# Fitting a helical minibinder to a JAB1/MPN/MOV34 domain

This site poses a mixed chemical problem. Hydrophobic side chains on a helix and nearby loops lie close to acidic ones, so a binder must cover a greasy surface without stranding the charges around it. The target is a JAB1/MPN/MOV34 metalloenzyme domain-containing protein from Cystobacterineae. All structures and binding effects here are computed, and none is measured.

Target sequence: MLALRRGGSEALIPPEVLARMIRHLEAAWPQEGCGVILRSGAGEGGSWRVIPLPNVSPTPHVAYAFAPEAWLQVCLDADARQEEVACVFHSHVDAPAVFSAEDRRQAAPSGIPLLPQVSYVVVAIRGGRAASASRSVWRAGDFQTVPLALADFRFEKPV

Starting binder sequence: SDKEKRLRIRLAMLKQALERLEVKREEFREEGDDKGAKKIEKLIKELKKRIEYLEEKLEEMNQ

The 63-residue binder meets the target with two helices. The first lies along the target's Trp71, Leu72 and Cys75 and reaches toward Glu84. The second touches the target's Glu69, Leu72 and Asp79.

Each candidate is made from the current lead, the best design so far, and compared with it. Mutated residues always belong to the binder, and the residues they contact belong to the target.

## Ala12 to Leu

Ala12, in the first helix, only grazes the target loop at Leu114, Leu115 and Pro116. With leucine, the prediction is essentially unchanged. The larger side chain rests on Pro116 to no evident benefit, and the starting design remains the lead.

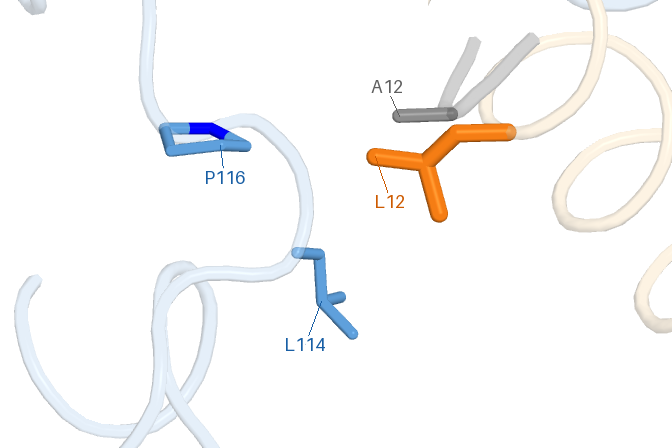
Ala12 to Leu near target Leu114 and Pro116, with the old side chain gray, the new one orange and target residues blue. Here and below, any dashes link polar atoms that lie close in one sampled model; the description keeps to bonds found in a majority of the models.

## Ala17 to Arg and Arg50 to Tyr

Ala17 sits against target Leu72, while Arg50, in the second helix, forms a salt bridge with Asp79. The candidate ranks worse and is dropped. Neither new residue can be placed reliably. Crowding at position 17 or the loss of charge at 50 could be responsible.

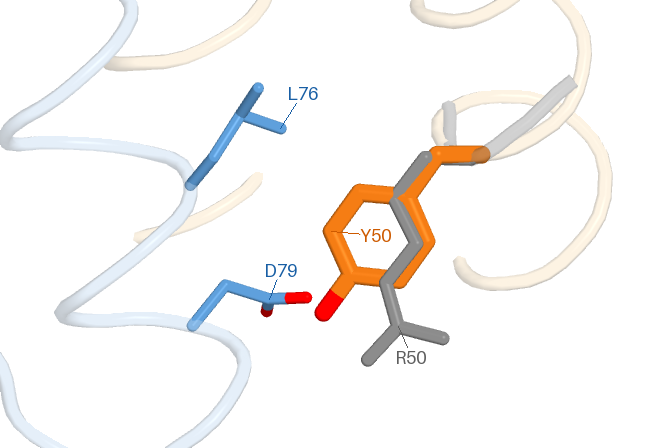
Arg50 to Tyr, overlaid on the earlier design's pose, near target Leu76 and Asp79.

## Ile9 to Ala

Ile9, in the first helix, leans on target Glu84 and Gln117. Alanine comes out far ahead in the prediction and gives a new lead. It still touches Glu84, while binder Arg10 gains contact with Gln82, and Met13 with Ala78 and Asp79. Removing a branched side chain from this polar spot probably lets the helix settle more closely.

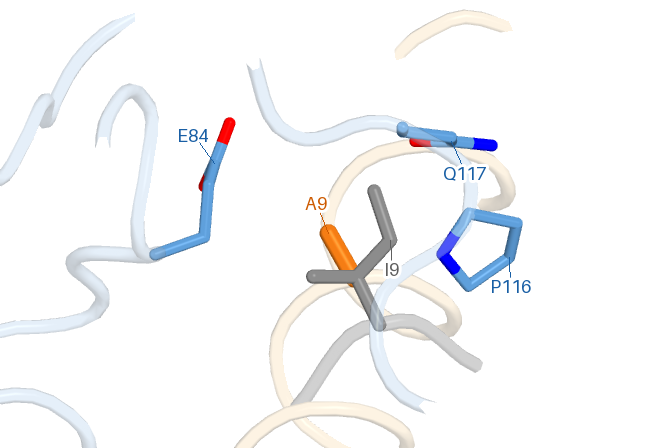
Ile9 to Ala beside target Glu84, Pro116 and Gln117.

## Arg10 to Lys

Arg10 pairs with the charge of target Asp79 and lies against Gln82. Predicted affinity is far lower with lysine, so arginine stays. The model gives no dependable placement for Lys10, but the result suggests that positive charge alone is insufficient.

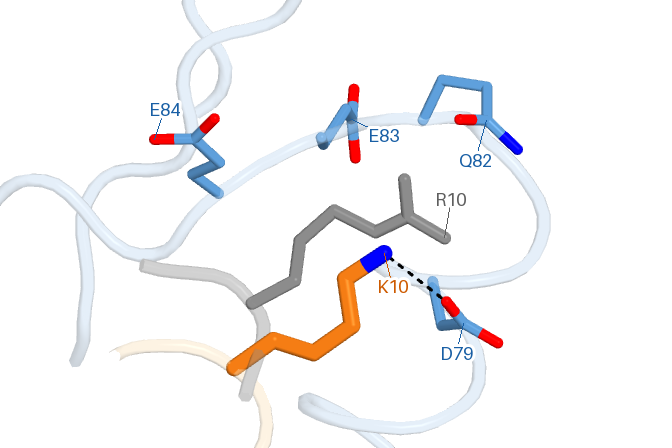
Arg10 to Lys near target Asp79, Gln82 and Glu84.

## Leu21 to Phe and Ile40 to Leu

Leu21 covers target Pro68 and Leu72, and Ile40, in the second helix, touches Glu69. This pair is far inferior by the score and is discarded. Phe21 keeps the same partners, but Leu40 has no steady one. Binder Lys39 gains a salt bridge with Glu69, while Ala17 leaves Leu72 and Glu19 leaves Leu114. Either mutation could be disturbing the fit.

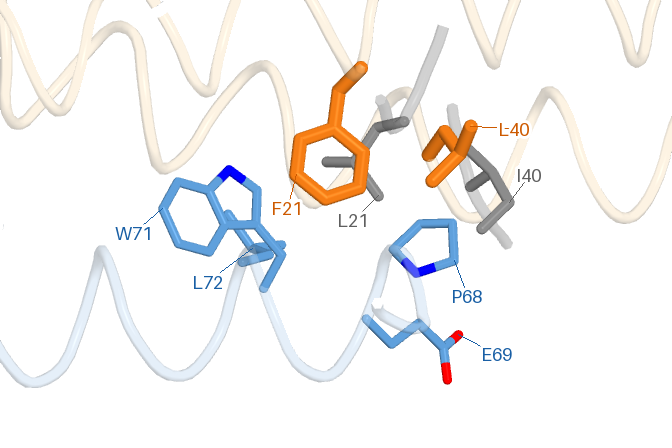
Leu21 to Phe and Ile40 to Leu near target Pro68, Glu69 and Leu72.

## Arg6 to Lys and Arg20 to Leu

Arg6 skims target Gly41, Ala42 and Glu84, while Arg20 rests on Trp71. The candidate comes out behind in the prediction and is set aside. Lys6 remains peripheral, Leu20 covers Pro68 and Trp71, and binder Ala17 loses Leu72. These contacts do not show which mutation is costly.

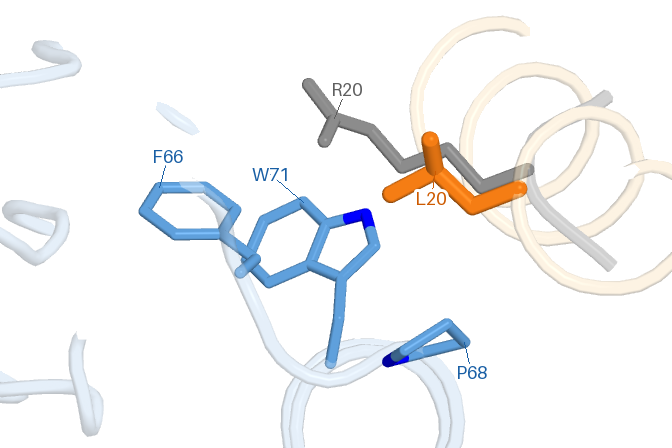
Arg20 to Leu beside target Phe66, Pro68 and Trp71.

## Lys5 to Arg

Near the start of the first helix, Lys5 just brushes target Gln117. Arginine ranks better and joins Ala9 in the current lead. It forms a salt bridge with Glu84, probably because its longer side chain and broad guanidinium group reach the carboxylate more readily.

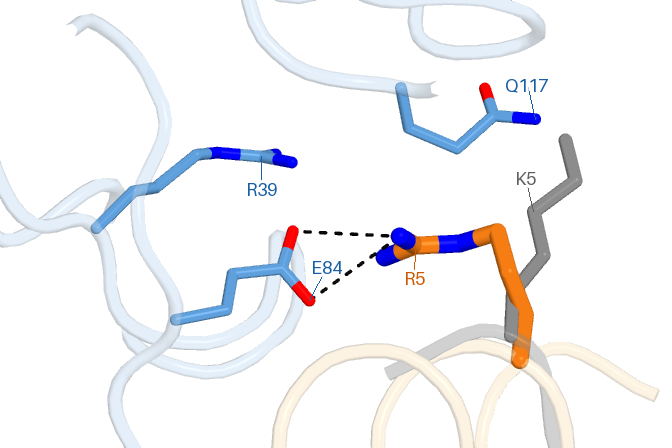
Lys5 to Arg near target Arg39, Glu84 and Gln117.

## Leu21 to Phe

Leu21, lying on target Pro68 and Leu72, now changes alone. The candidate falls far behind in the prediction, and leucine is retained. Phe21 extends to Glu69, which binder Ile40 no longer touches. Binder Arg5 and Arg20 gain hydrogen bonds, but the rigid ring seems to intrude on the second helix's place at the interface.

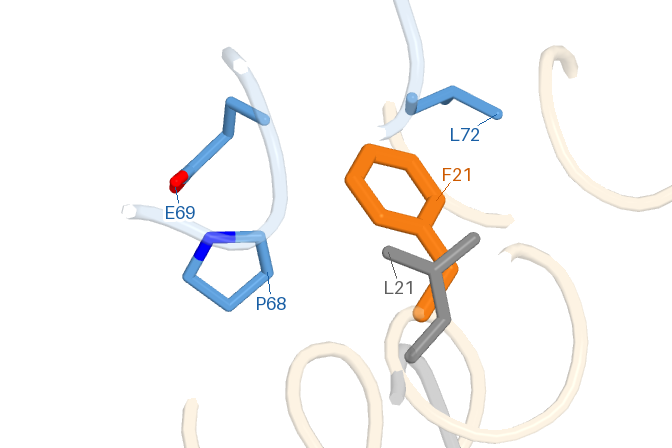
Leu21 to Phe against target Pro68, Glu69 and Leu72.

## Met13 to Glu and Lys24 to Leu

Met13 nestles among target Cys75, Ala78, Asp79 and Val85. Further along the helix, Lys24 touches Pro68. Together the mutations rank far worse, and neither is kept. Their modelled positions are uncertain. An acid in a largely nonpolar pocket is a plausible cause, though Leu24 may contribute.

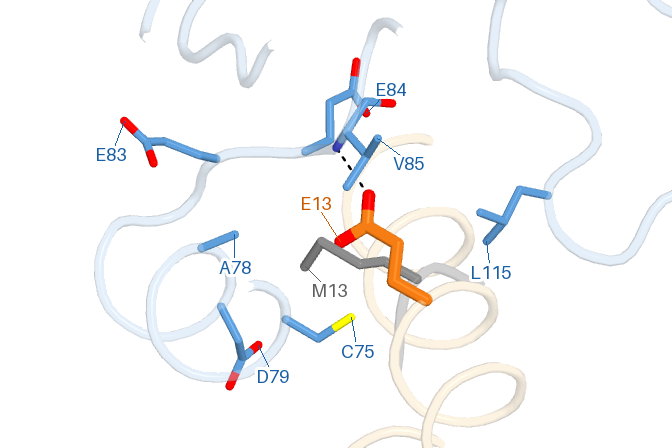
Met13 to Glu among target Cys75, Ala78, Asp79 and Val85.

## Glu19 to Arg and Arg20 to Leu

Glu19 lies against target Leu114, and Arg20 makes only glancing contact with Phe66, Pro68 and Trp71 in the current lead. Predicted affinity is higher, and both mutations are carried forward.

Arg19 spans Pro109 and Leu114, Leu20 covers Pro68 and Trp71, and binder Arg5 adds a hydrogen bond to Gln117. Better coverage of nonpolar surface may explain the gain. Leu20 also appeared in a losing pair, however, and neither mutation can be credited alone.

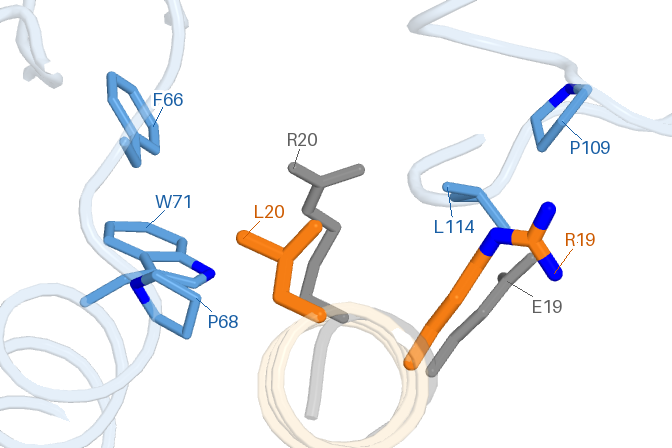
Glu19 to Arg and Arg20 to Leu near target Pro68, Trp71, Pro109 and Leu114.

## Gln16 to Leu

Gln16, midway along the first helix, hydrogen-bonds to target Trp71 and lies against that ring, Leu114 and Leu115. Leucine is inferior by the score and is not adopted. It still touches Trp71 and Leu115 but gives up the hydrogen bond and Leu114. Binder Met13's backbone bonds to Trp71 instead, while Ala9 leaves Glu84, suggesting a less favorable seating of the helix.

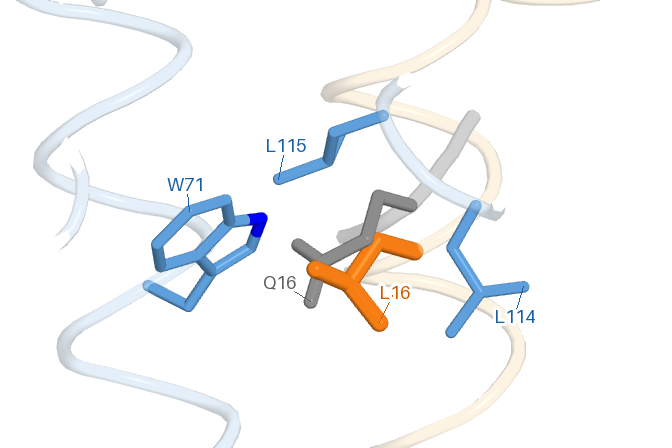
Gln16 to Leu beside target Trp71, Leu114 and Leu115.

## Arg10 to Lys and Gln16 to Leu

This candidate replaces both Arg10, the partner of target Asp79 and Gln82, and Gln16, which hydrogen-bonds to Trp71. It ranks worse, leaving the lead unchanged. Lys10 keeps the salt bridge but not Gln82, Leu16 lacks the hydrogen bond, and binder Met13 loses Ala78 and Asp79. Each mutation has lost alone, so both may contribute.

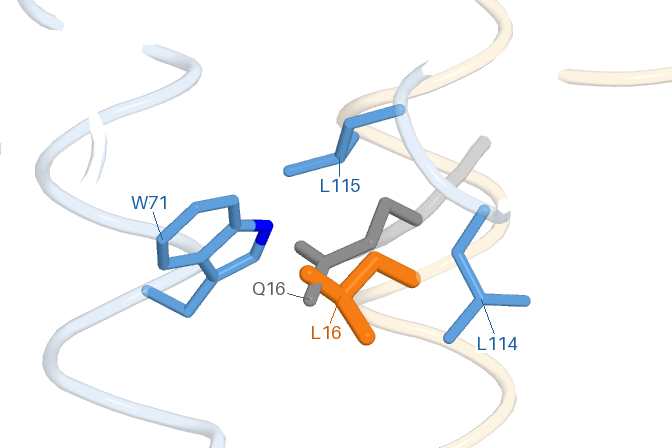
Gln16 to Leu, made alongside Arg10 to Lys, near target Trp71, Leu114 and Leu115.

## Arg10 to Lys and Lys24 to Leu

Here Arg10, at target Asp79 and Gln82, changes together with Lys24, at Pro68. Predicted affinity drops steeply, and the pair is rejected. Lys10 bonds to both of arginine's partners, while Leu24 merely brushes Glu69. Elsewhere, binder Arg5 loses its salt bridge and Gln16 its hydrogen bond. Preserving local contacts apparently does not ensure the wider fit.

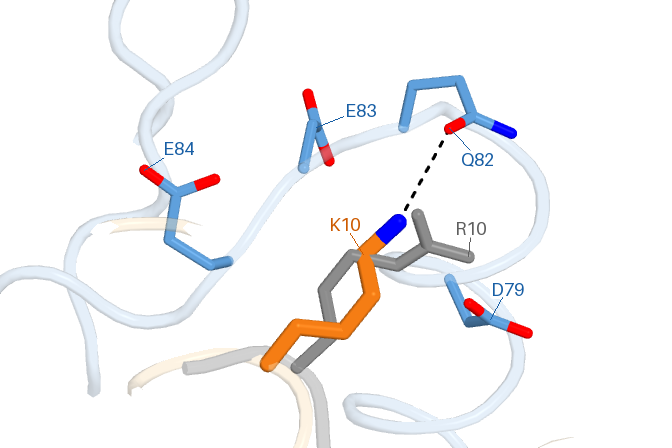
Arg10 to Lys near target Asp79, Gln82 and Glu84, in the candidate that also carries Leu24.

## Arg10 to His

Histidine replaces the arginine that pairs with target Asp79 and touches Gln82. The candidate ranks far worse, so Arg10 remains. Shorter and mostly neutral, His10 touches Cys75 and Asp79 without a salt bridge. Taken with the lysine results, this suggests that arginine's shape matters along with its charge.

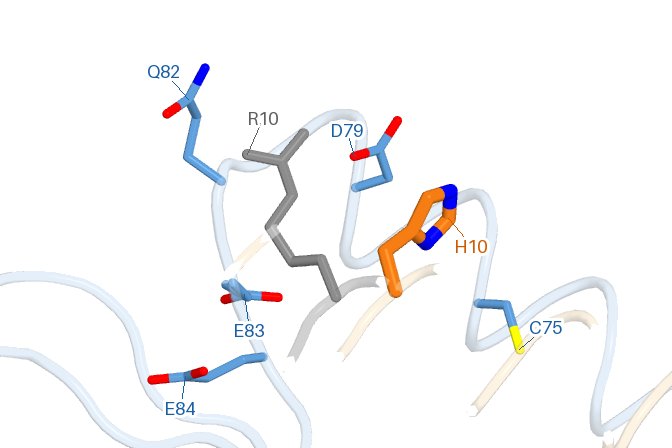
Arg10 to His near target Cys75, Asp79 and Gln82.

## Leu21 to Phe, with Arg19 and Leu20 present

Leu21 still covers target Pro68 and Leu72, but its neighbors have changed. By the score, phenylalanine is far inferior here too and is not kept. It again reaches Glu69 while binder Ile40 loses that contact, and Leu20 leaves Pro68. The ring probably crowds the residues around it.

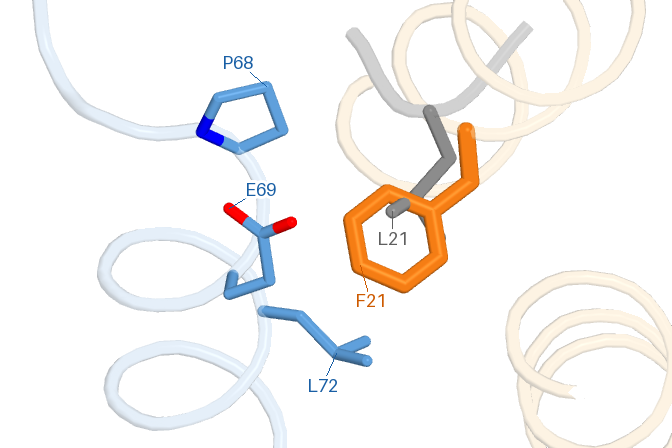
Leu21 to Phe near target Pro68, Glu69 and Leu72.

## Met13 to Glu

Met13, packed among target Cys75, Ala78, Asp79 and Val85, now changes alone. Glutamate comes out behind in the prediction, and methionine stays. Glu13 hydrogen-bonds to the backbone of Val85 and, through its own backbone, to Trp71, but leaves the other three pocket residues. Lost packing and repulsion from Asp79 probably outweigh those bonds.

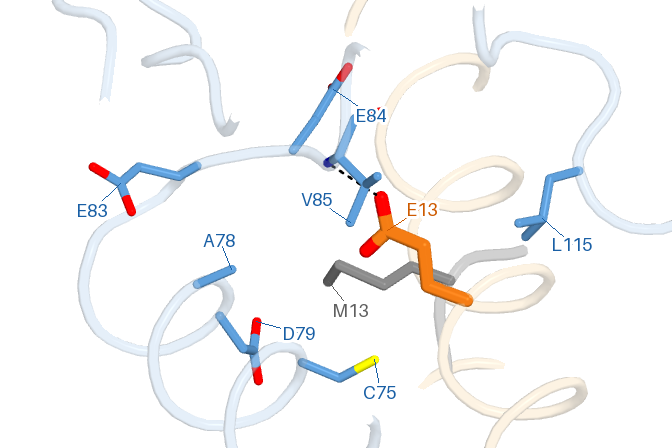
Met13 to Glu near target Cys75, Ala78, Asp79 and Val85.

## What this target wants from a binder

The best design carries Lys5 to Arg, Ile9 to Ala, Glu19 to Arg and Arg20 to Leu. It ranks far better than the start, and its interface is predicted with confidence.

Final binder sequence: SDKERRLRARLAMLKQALRLLEVKREEFREEGDDKGAKKIEKLIKELKKRIEYLEEKLEEMNQ

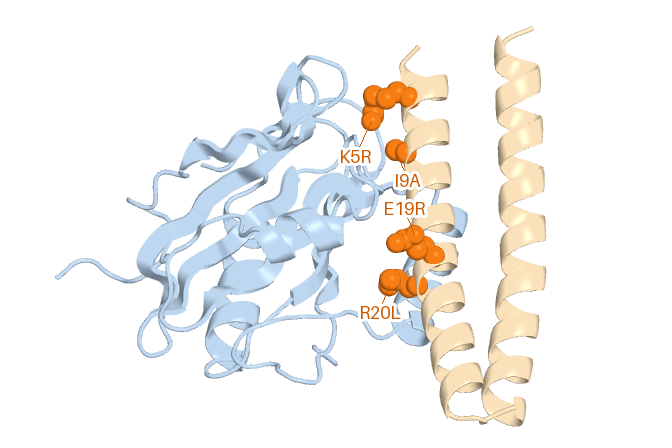
The final complex, with the target pale blue, the binder pale orange and side chains changed from the start as orange spheres.

At the acidic end of the site, the predictions favor arginine at binder positions 5 and 10, facing target Glu84 and Asp79, with a small alanine at 9. Binder Arg50 also pairs with Asp79, though it was never changed alone.

Across the hydrophobic surface, they favor flexible, nonpolar Met13 in the Cys75 pocket, hydrogen-bonding Gln16 at Trp71, and Leu21 on Pro68 and Leu72. Arg19 and Leu20 are supported as a pair. In the second helix, Leu43 and Leu47 cover target Leu72 and Lys39 pairs with Glu69, although these positions are untested.

The predictions argue against isoleucine's bulk at 9, lysine or histidine at 10, an acid at 13, leucine at 16 and phenylalanine at 21. They favor side chains that suit their own patch of the target while leaving neighboring contacts intact.